# Side-chain recognition between a minibinder and a GNAT acetyltransferase

A protein surface that mixes helices, strands and loops poses a problem of both shape and solvation. A binder must cover its nonpolar groups without crowding them, while leaving nearby charges and backbone amides with either water or a partner. Here the surface belongs to a GNAT superfamily N-acetyltransferase from Catenuloplanes, and the binder is a helical protein of 70 residues.

Target sequence: MHPTITRAEASDAAWTTDLITRALEGHAPAVWLIPPRDRRHAILSRAIRTAVDAALVHGEVLCTPERNAVAVWLAHGAGDAWPTLPGRWDARVDAITAEFRDRFGRLATLLAAHHPAEPHHHLLFMAVEPNRRGEGLGSALLRAHHARLDAEGIPAYLVSGNPAARDLYARHGYRAADPLLLPDGAPFWPMWRPSRPGTPETTRN

Starting binder sequence: MKESWNERFEKLRGMPVKEAFKEFLKLGEEFEKEVKEMKESGASEEEIKEFQEEFDFYYMVYLFENFGIN

Here is the predicted structure of the unmutated complex.
Amino acid sequence: MHPTITRAEASDAAWTTDLITRALEGHAPAVWLIPPRDRRHAILSRAIRTAVDAALVHGEVLCTPERNAVAVWLAHGAGDAWPTLPGRWDARVDAITAEFRDRFGRLATLLAAHHPAEPHHHLLFMAVEPNRRGEGLGSALLRAHHARLDAEGIPAYLVSGNPAARDLYARHGYRAADPLLLPDGAPFWPMWRPSRPGTPETTRN
Amino acid sequence: MKESWNERFEKLRGMPVKEAFKEFLKLGEEFEKEVKEMKESGASEEEIKEFQEEFDFYYMVYLFENFGIN
């Protein structure tokens, strides 16, 4: 039986953000970025929400109707300008991250050095409810988007923060580069999924 | 008159990602310089805090749109 995958809408932003935050907040990159546990969930949740909101407008958020799995995609490439995001900075609600700005900047510097130059789709986040793991939901999310990428000849990129996720992505055609290390020595893996051989835009009927 | 942080970060969205990241680093340098200028000119702590919070919002928007880890 194959899980049903649907496109999320604006009304799904809160639950998808919460699921992603809970899935990632215990991982080494999150712990290093925001060491105080009592602050990590709130700060990550706000930061992840901005990416979810962007993807709902400019990208693609795929999820299950049961609200137990989500994948967040954005396109990166030459000539793909994004319009101004909906919603604006609001002093009453958005003041949360200055204390950790330098840590975010250091991680971003490392990741940017390895970011692909070729146009691609980026899997920013993927999360599955812990008690639903091992049921093929992550694979179903990947297959749904990869079917589109393969039809259009588009490669994909992600960064994996743990070996189990890396192994899942490898089964779906992603190739891990040598690991990068956080300043505390924890590894993470840039991973590339080459485009499928297929019809270029200029040769389509 | 200086452009808002929204306007400055919007310019990065039309660039290739690695080029945009170089400009992103320059915005960080501009931010640090402008905070220093505000302090030297006697801006209130509240004015400086609001300026920092606005920068941090658009800083986080840029980062999380470009650099997710799974």
């Amino acid at each position: 039986m194959h899980p049903t995958i649907t496109r999320a809408e604006a009304s799904d932003a809160a639950w998808t953000t919460d699921l992603i935050t809970r899935a990632l907040e215990g991982h080494a990159p999150a712990v290093w970025l925001i060491p105080p546990r009592d602050r990590r969930h709130a700060i990550l949740s706000r930061a992840i929400r901005t990416a979810v909101d962007a993807a709902l407008v400019h990208g693609e958020v795929l999820c299950t109707p049961e609200r137990n799995a989500v994948a967040v995609w954005l396109a990166h490439g030459a000539g793909d300008a994004w319009p101004t995001l909906p919603g604006r900075w609001d002093a009453r609600v958005d003041a949360i991250t200055a204390e950790f700005r330098d840590r975010f900047g250091r991680l971003a510097t490392l990741l940017a050095a390895h970011h692909p130059a070729e146009p691609h789709h980026h899997l920013l986040f993927m999360a599955v409810e812990p008690n639903r793991r091992g049921e093929g939901l992550g694979s179903a999310l990947l297959r749904a988007h990869h079917a589109r990428l393969d039809a259009e000849g588009i490669p994909a990129y992600l960064v994996s923060g743990n070996p189990a996720a890396r192994d899942l992505y490898a089964r779906h055609g992603y190739r891990a580069a040598d690991p990068l290390l956080l300043p505390d020595g924890a590894p993470f893996w840039p991973m590339w999924r080459p485009s499928r051989p297929g019809t270029p835009e200029t040769t389509r009927n | 008159m200086k452009e808002s942080w929204n306007e400055r970060f919007e310019k990065l969205r039309g660039m290739p990602v690695k080029e945009a990241f170089k400009e992103f680093l320059k915005l960080g340098e501009e931010f640090e310089k402008e905070v220093k200028e505000m302090k030297e000119s006697g801006a209130s702590e509240e004015e400086i805090k609001e300026f920092q919070e606005e920068f941090d919002f658009y800083y986080m928007v840029y980062l999380f749109e470009n650099f997710g880890i799974n």

All structures and binding outcomes here are predictions, with no experimental measurements behind them. Each trial alters the parent sequence, meaning the best design so far, and is compared with it. Substitutions always refer to the binder.

## Trial 1: R13F/Y58N

In brief, R13F/Y58N is predicted to bind far worse. In the parent sequence, loop residue R13 lies against target W82 and L85, while Y58 in helix 3 rests on target W89 and hydrogen-bonds to its backbone. Asparagine lacks tyrosine's ring and reach, and phenylalanine removes arginine's charge. The variant cannot be placed reliably on the target, so its contacts are unknown, and neither substitution can be blamed alone. Both are set aside.

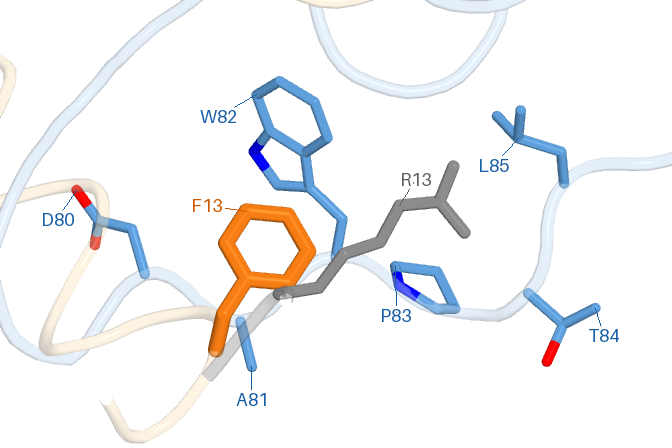
R13F, with the variant overlaid on the earlier design's pose, shows the old side chain in gray, the new one in orange and target residues D80 through L85 in blue. Here and below, any dashes link polar atoms that lie close in one sampled model; the discussion ignores those that don't recur across predictions.

## Trial 2: E54M

E54M is expected to leave the binder holding the target less tightly. Glutamate and methionine both touch target W89 from this position in helix 3, so the contacts do not explain the decline. The carboxylate may suit a partly solvated location better than a thioether does. E54 stays.

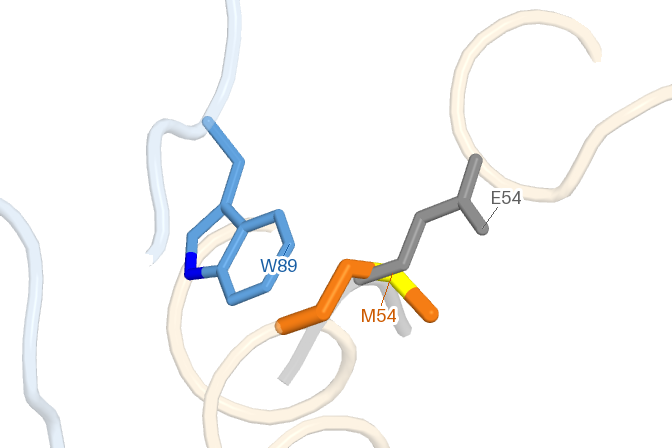
E54M is shown beside target W89.

## Trial 3: E53I

With E53I, modelled binding falls below that of the parent sequence. E53 in helix 3 only grazes target W89 and A95. Isoleucine settles against W89, but binder E54 and Y58 lose their packing against that tryptophan. The branched side chain appears to gain its contact at its neighbors' expense, and it is not kept.

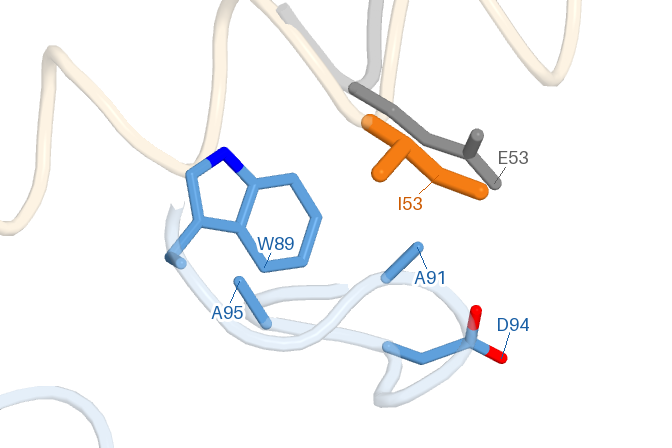
E53I is shown with target W89, A91, D94 and A95.

## Trial 4: Y58W

For Y58W, the prediction is weakened binding. Tyrosine contacts target W89 and hydrogen-bonds to its backbone, whereas tryptophan lies against target L85 instead. Binder E65 gains a hydrogen bond to target W82, apparently too little compensation. A larger ring seems a poor exchange for the phenol's combination of packing and hydrogen bonding, and Y58 remains.

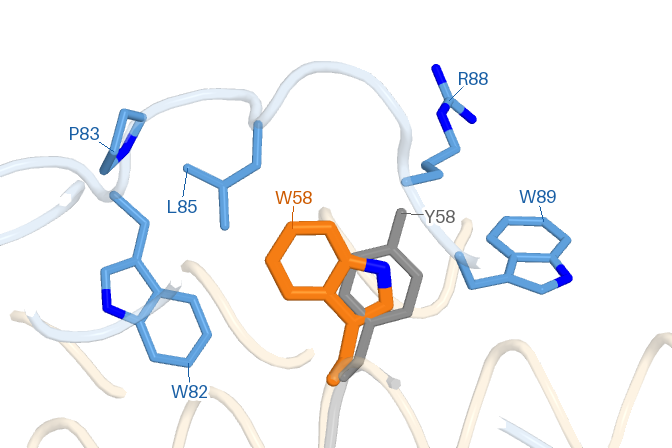
Y58W is shown among target W82, P83, L85, R88 and W89.

## Trial 5: R13W/L25Q

In a word, the forecast for R13W/L25Q is better. W13 keeps arginine's contact with target W82 but not with L85. In helix 2, L25 has no persistent target contact, and Q25 only brushes target T109. Elsewhere, binder D56 gains target A95, while binder V17 and F55 lose target H76 and R101, respectively.

An indole may suit the neighboring tryptophan, and an amide may tolerate solvent better than leucine, but the trial does not separate these possibilities. Both substitutions enter the parent sequence.

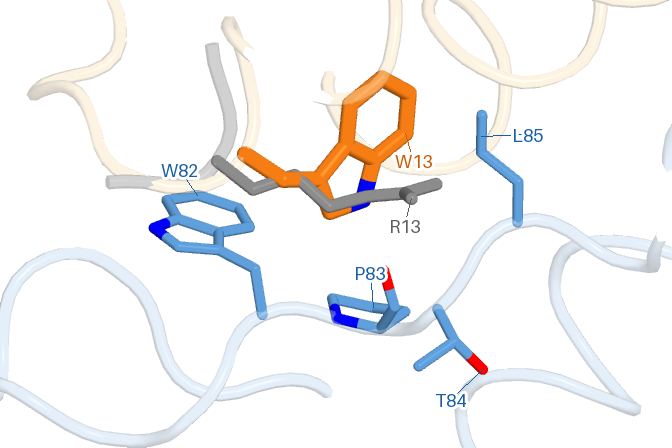
R13W is shown beside target W82, P83, T84 and L85.

## Trial 6: F67D

F67D is expected to leave the binder attached far less tightly. F67, in the terminal loop, covers target A108, L111 and A112. Aspartate contacts target L107 and A108 and hydrogen-bonds to the A108 backbone, but the whole binder shifts. Binder F21 loses target A108 and A112, binder V17 loses target H115, and binder E53 approaches the like charge of target D90. Putting a carboxylate on this nonpolar patch probably costs more than the new contacts repay. F67 is retained.

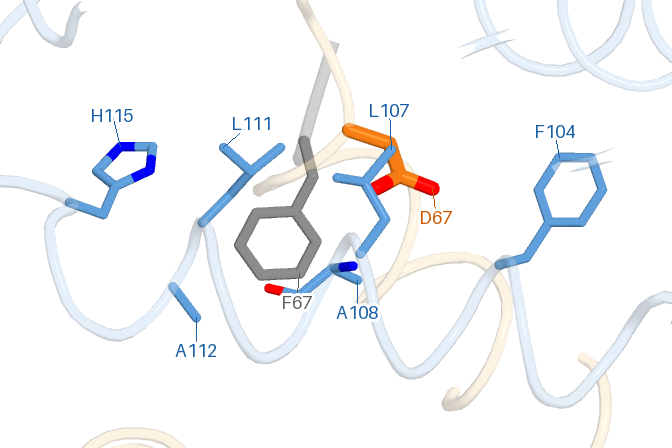
F67D is shown with target F104, L107, A108, L111, A112 and H115.

## Trial 7: L63V

After L63V, modelled binding rises far above that of the parent sequence. Both side chains meet target F104 from helix 3, and the contact changes lie elsewhere. Binder F57 gains target R46 and D94 while leaving V93, and binder V17 regains target H76. Binder E53 loses a backbone hydrogen bond with target W89, and binder D56 leaves target A95.

The shorter valine may let the helix seat more favorably while preserving its nonpolar contact. L63V is carried forward alongside R13W/L25Q.

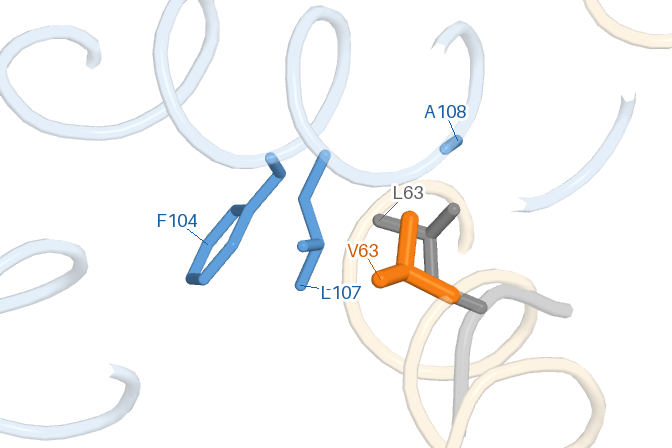
L63V is shown with target F104, L107 and A108.

## Trial 8: F64I/I69V

For F64I/I69V, predicted binding is essentially unchanged. In helix 3, I64 keeps phenylalanine's contacts with target A47 and F104 and trades L33 and L44 for F125. In the terminal loop, V69 keeps target P29 and V159 but loses L111 and F188. Binder Y58 gains target R88, and binder V63 gains target A108. Redistributed packing may offset the smaller side chains. The parent sequence stands.

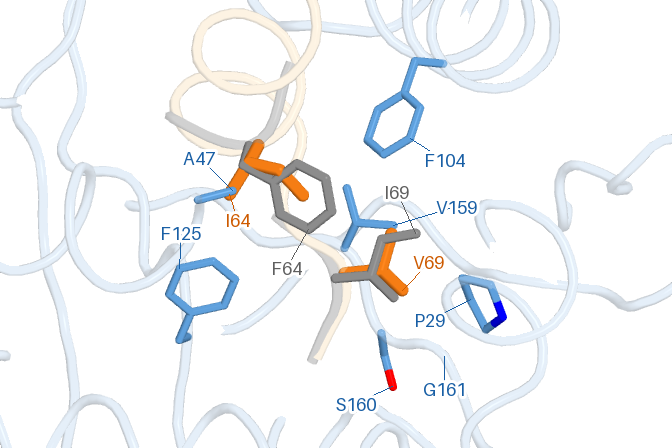
F64I and I69V are shown with target P29, A47, F104, F125 and V159 through G161.

## Trial 9: W13E/E65L

The computed verdict on W13E/E65L is, in a word, worse. W13 now only skims target L74 and W82 through T84, whereas E13 contacts target T84 and hydrogen-bonds to the L85 backbone. In helix 3, L65 keeps glutamate's contact with target A51 and adds P83. Despite further gains nearby, binder E53 loses target W89 and binder I69 loses target F188. Those losses may matter, but cannot be assigned to either substitution. Neither is kept.

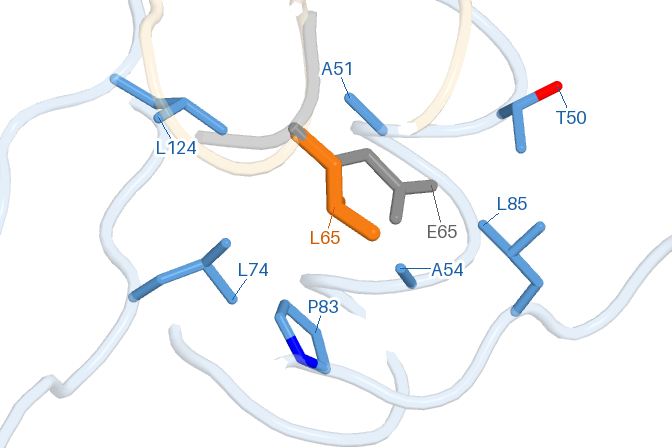
E65L is shown among target T50, A51, A54, L74, P83, L85 and L124.

## Trial 10: Q52Y

Q52Y is expected to loosen binding greatly. Q52 in helix 3 scarcely reaches target R101, and tyrosine makes only glancing contact with target A98 and R101. Farther away, binder E50 and E53 lose target W89, and binder F57 loses target D94, although binder E32 gains a salt bridge to target R101. The bulky ring may disturb the seating of the helix even from the interface's edge. Q52 stays.

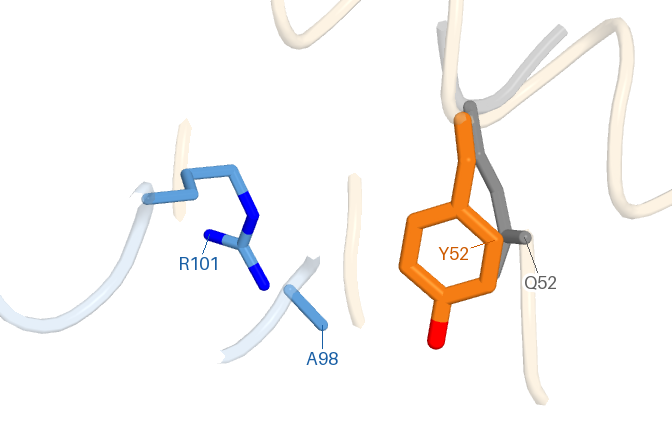
Q52Y is shown near target A98 and R101.

## Trial 11: W13R

With W13R, modelled binding moves neither clearly up nor down. Restoring arginine replaces tryptophan's faint contacts with packing against target W82, while binder D56 loses target I96. Tryptophan thus seems dispensable in this background. That hints at a role for L25Q in trial 5, although the intervening L63V prevents a firm attribution. The parent sequence keeps W13.

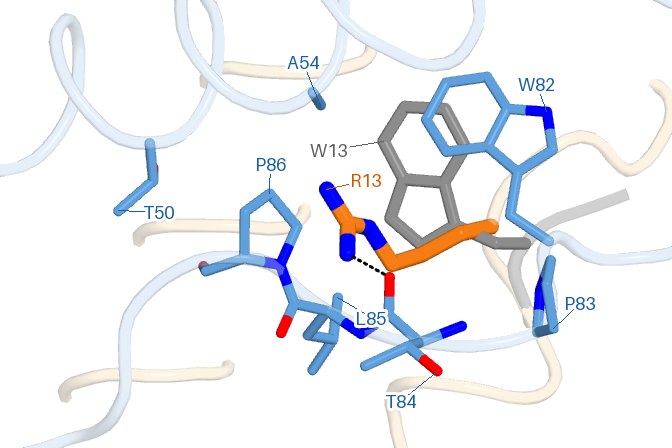
W13R is shown with target T50, A54 and W82 through P86.

## Trial 12: F57Y/F64I

For F57Y/F64I, the prediction is about the same binding as the parent sequence. In helix 3, Y57 preserves phenylalanine's contacts with target R46, G87, R88, W89 and D94. It also reaches target T50 and hydrogen-bonds to R46 and the G87 backbone. I64 again exchanges target L33 and L44 for F125. The new hydrogen bonds may merely repay the cost of taking the hydroxyl out of water. The pair is not adopted.

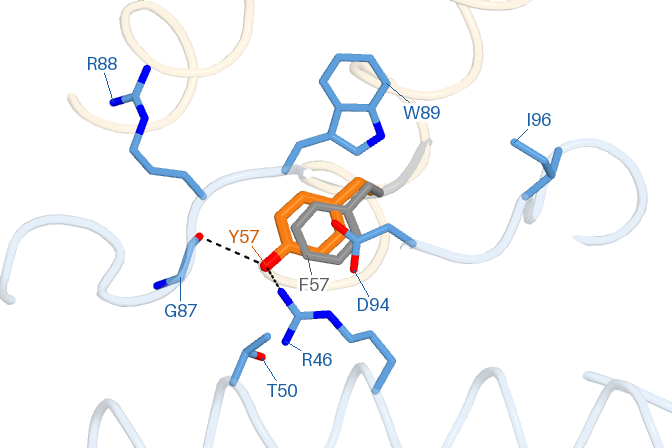
F57Y is shown among target R46, T50, G87, R88, W89, D94 and I96.

## Trial 13: F64I

Taken alone, F64I is best summed up as neutral for predicted binding. Isoleucine holds target A47 and F104, gives up L33 and L44, and picks up F125, while binder V63 gains target A108. Together with trials 8 and 12, this suggests that a nonpolar side chain can serve here without being aromatic. With no clear gain, F64 remains.

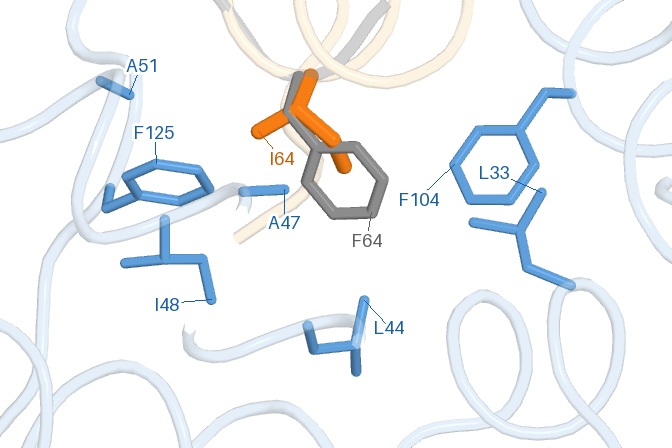
F64I is shown among target L33, L44, A47, I48, A51, F104 and F125.

## Trial 14: F57Q/M60V

F57Q/M60V is expected to leave the binder with a far weaker hold. Q57 abandons the ring's broad contacts around target R46 and W89 for R92 and V93. Also in helix 3, V60 retains methionine's contacts with target I96 and F104 but no longer reaches A47. Binder E50, E53 and E54 all lose target W89. Removing the ring plausibly loosens the grip on this target loop, though the shortened side chain at 60 may share responsibility. Both substitutions are dropped.

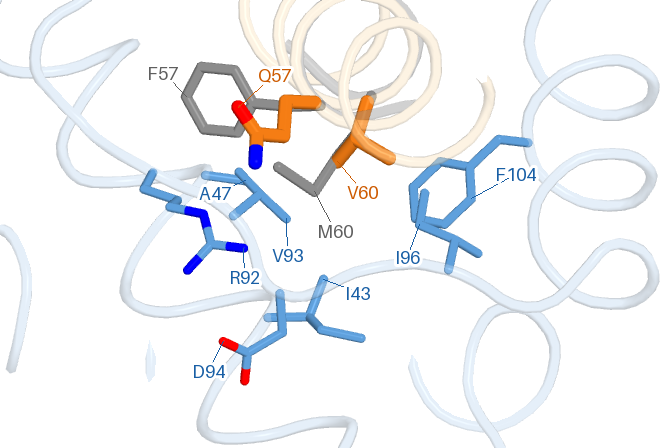
F57Q and M60V are shown with target I43, A47, R92, V93, D94, I96 and F104.

## Trial 15: F24M/E50M

After F24M/E50M, modelled binding moves downward. F24 in helix 2 rests against target A108, whereas M24 finds no lasting partner. In helix 3, M50 keeps glutamate's contact with target W89 and adds A91, and binder Y58 gains target R88. The lost aromatic contact, the lost charge or both may outweigh these additions. The parent sequence is unchanged.

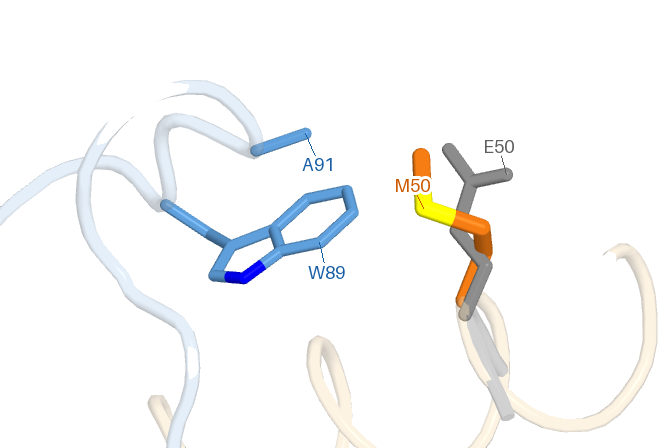
E50M is shown beside target W89 and A91.

## Trial 16: E54D

For E54D, the prediction is greatly weakened binding. Aspartate keeps the charge but is shorter by a methylene, and it loses glutamate's contact with target W89. Binder E50 and E53 also leave W89, and binder F57 leaves target D94. A new salt bridge between binder E65 and target R88 does not rescue the variant. Since methionine also fares worse here despite touching W89, the position seems to favor both reach and a polar tip. E54 is retained.

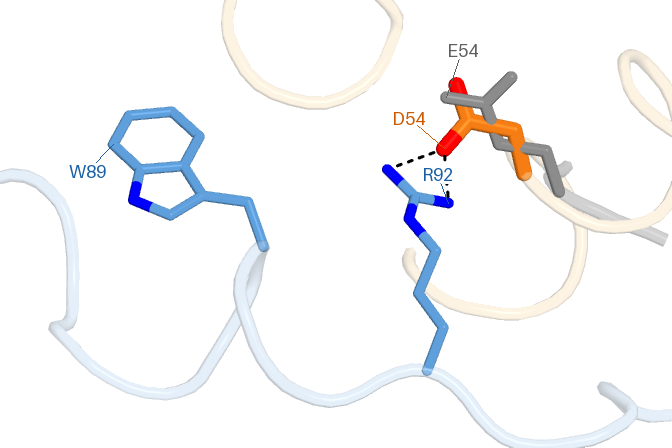
E54D is shown with target W89 and R92.

## Trial 17: V61Y

In short, V61Y is predicted to bind far worse. V61 in helix 3 sits against target T50. Tyrosine keeps that contact and extends to target L85 and P86, while binder I69 loses target F188. The contacts alone hardly explain so large a decline, though a bulky ring may hinder close seating of the helix. V61 stays.

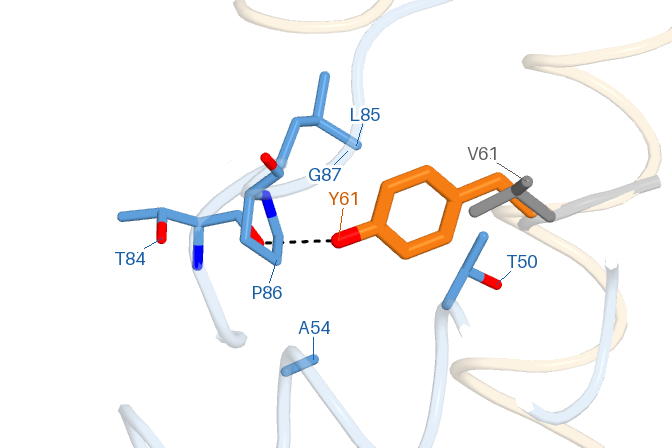
V61Y is shown with target T50, A54 and T84 through G87.

## The best design and what the target favors

The best design is that of trial 7, carrying R13W/L25Q/L63V. It is predicted to bind far better than the starting binder, and its interface is modelled with confidence.

Final binder sequence: MKESWNERFEKLWGMPVKEAFKEFQKLGEEFEKEVKEMKESGASEEEIKEFQEEFDFYYMVYVFENFGIN

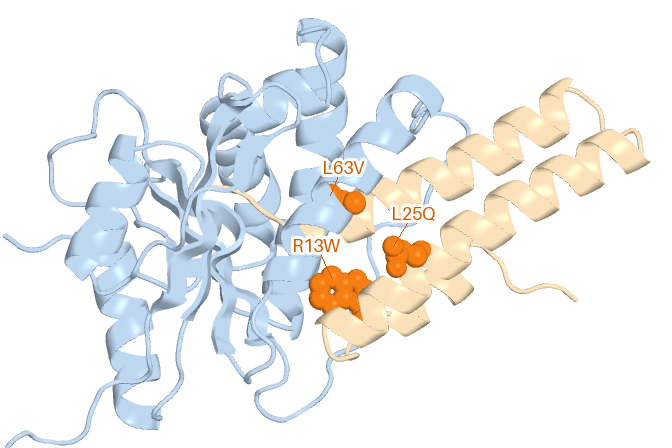
The whole final complex shows the target in pale blue, the binder in pale orange and side chains that differ from the start as orange spheres.

The predictions favor an interface carried by binder helix 3. Around target W89, they favor glutamates at binder positions 53 and 54, tyrosine at 58 and, on evidence from paired substitutions, glutamate at 50 and an aromatic ring at 57. Toward target T50 and F104, compact valines suit binder positions 61 and 63, position 64 accepts phenylalanine or isoleucine, and methionine remains the safer choice at 60.

Binder F67 supplies nonpolar cover for the target helix around A108, alongside binder F21 and F24, while position 13 accepts tryptophan or arginine. Binder D56 forms a salt bridge with target R101, and binder N70 hydrogen-bonds to the backbone of target strands, though no trial tests either.

The predictions argue against a carboxylate at binder position 67, bulky rings at 52 or 61, and shortening the side chain at 54. Above all, they disfavor local gains in contact that come at the expense of the shared packing around target W89.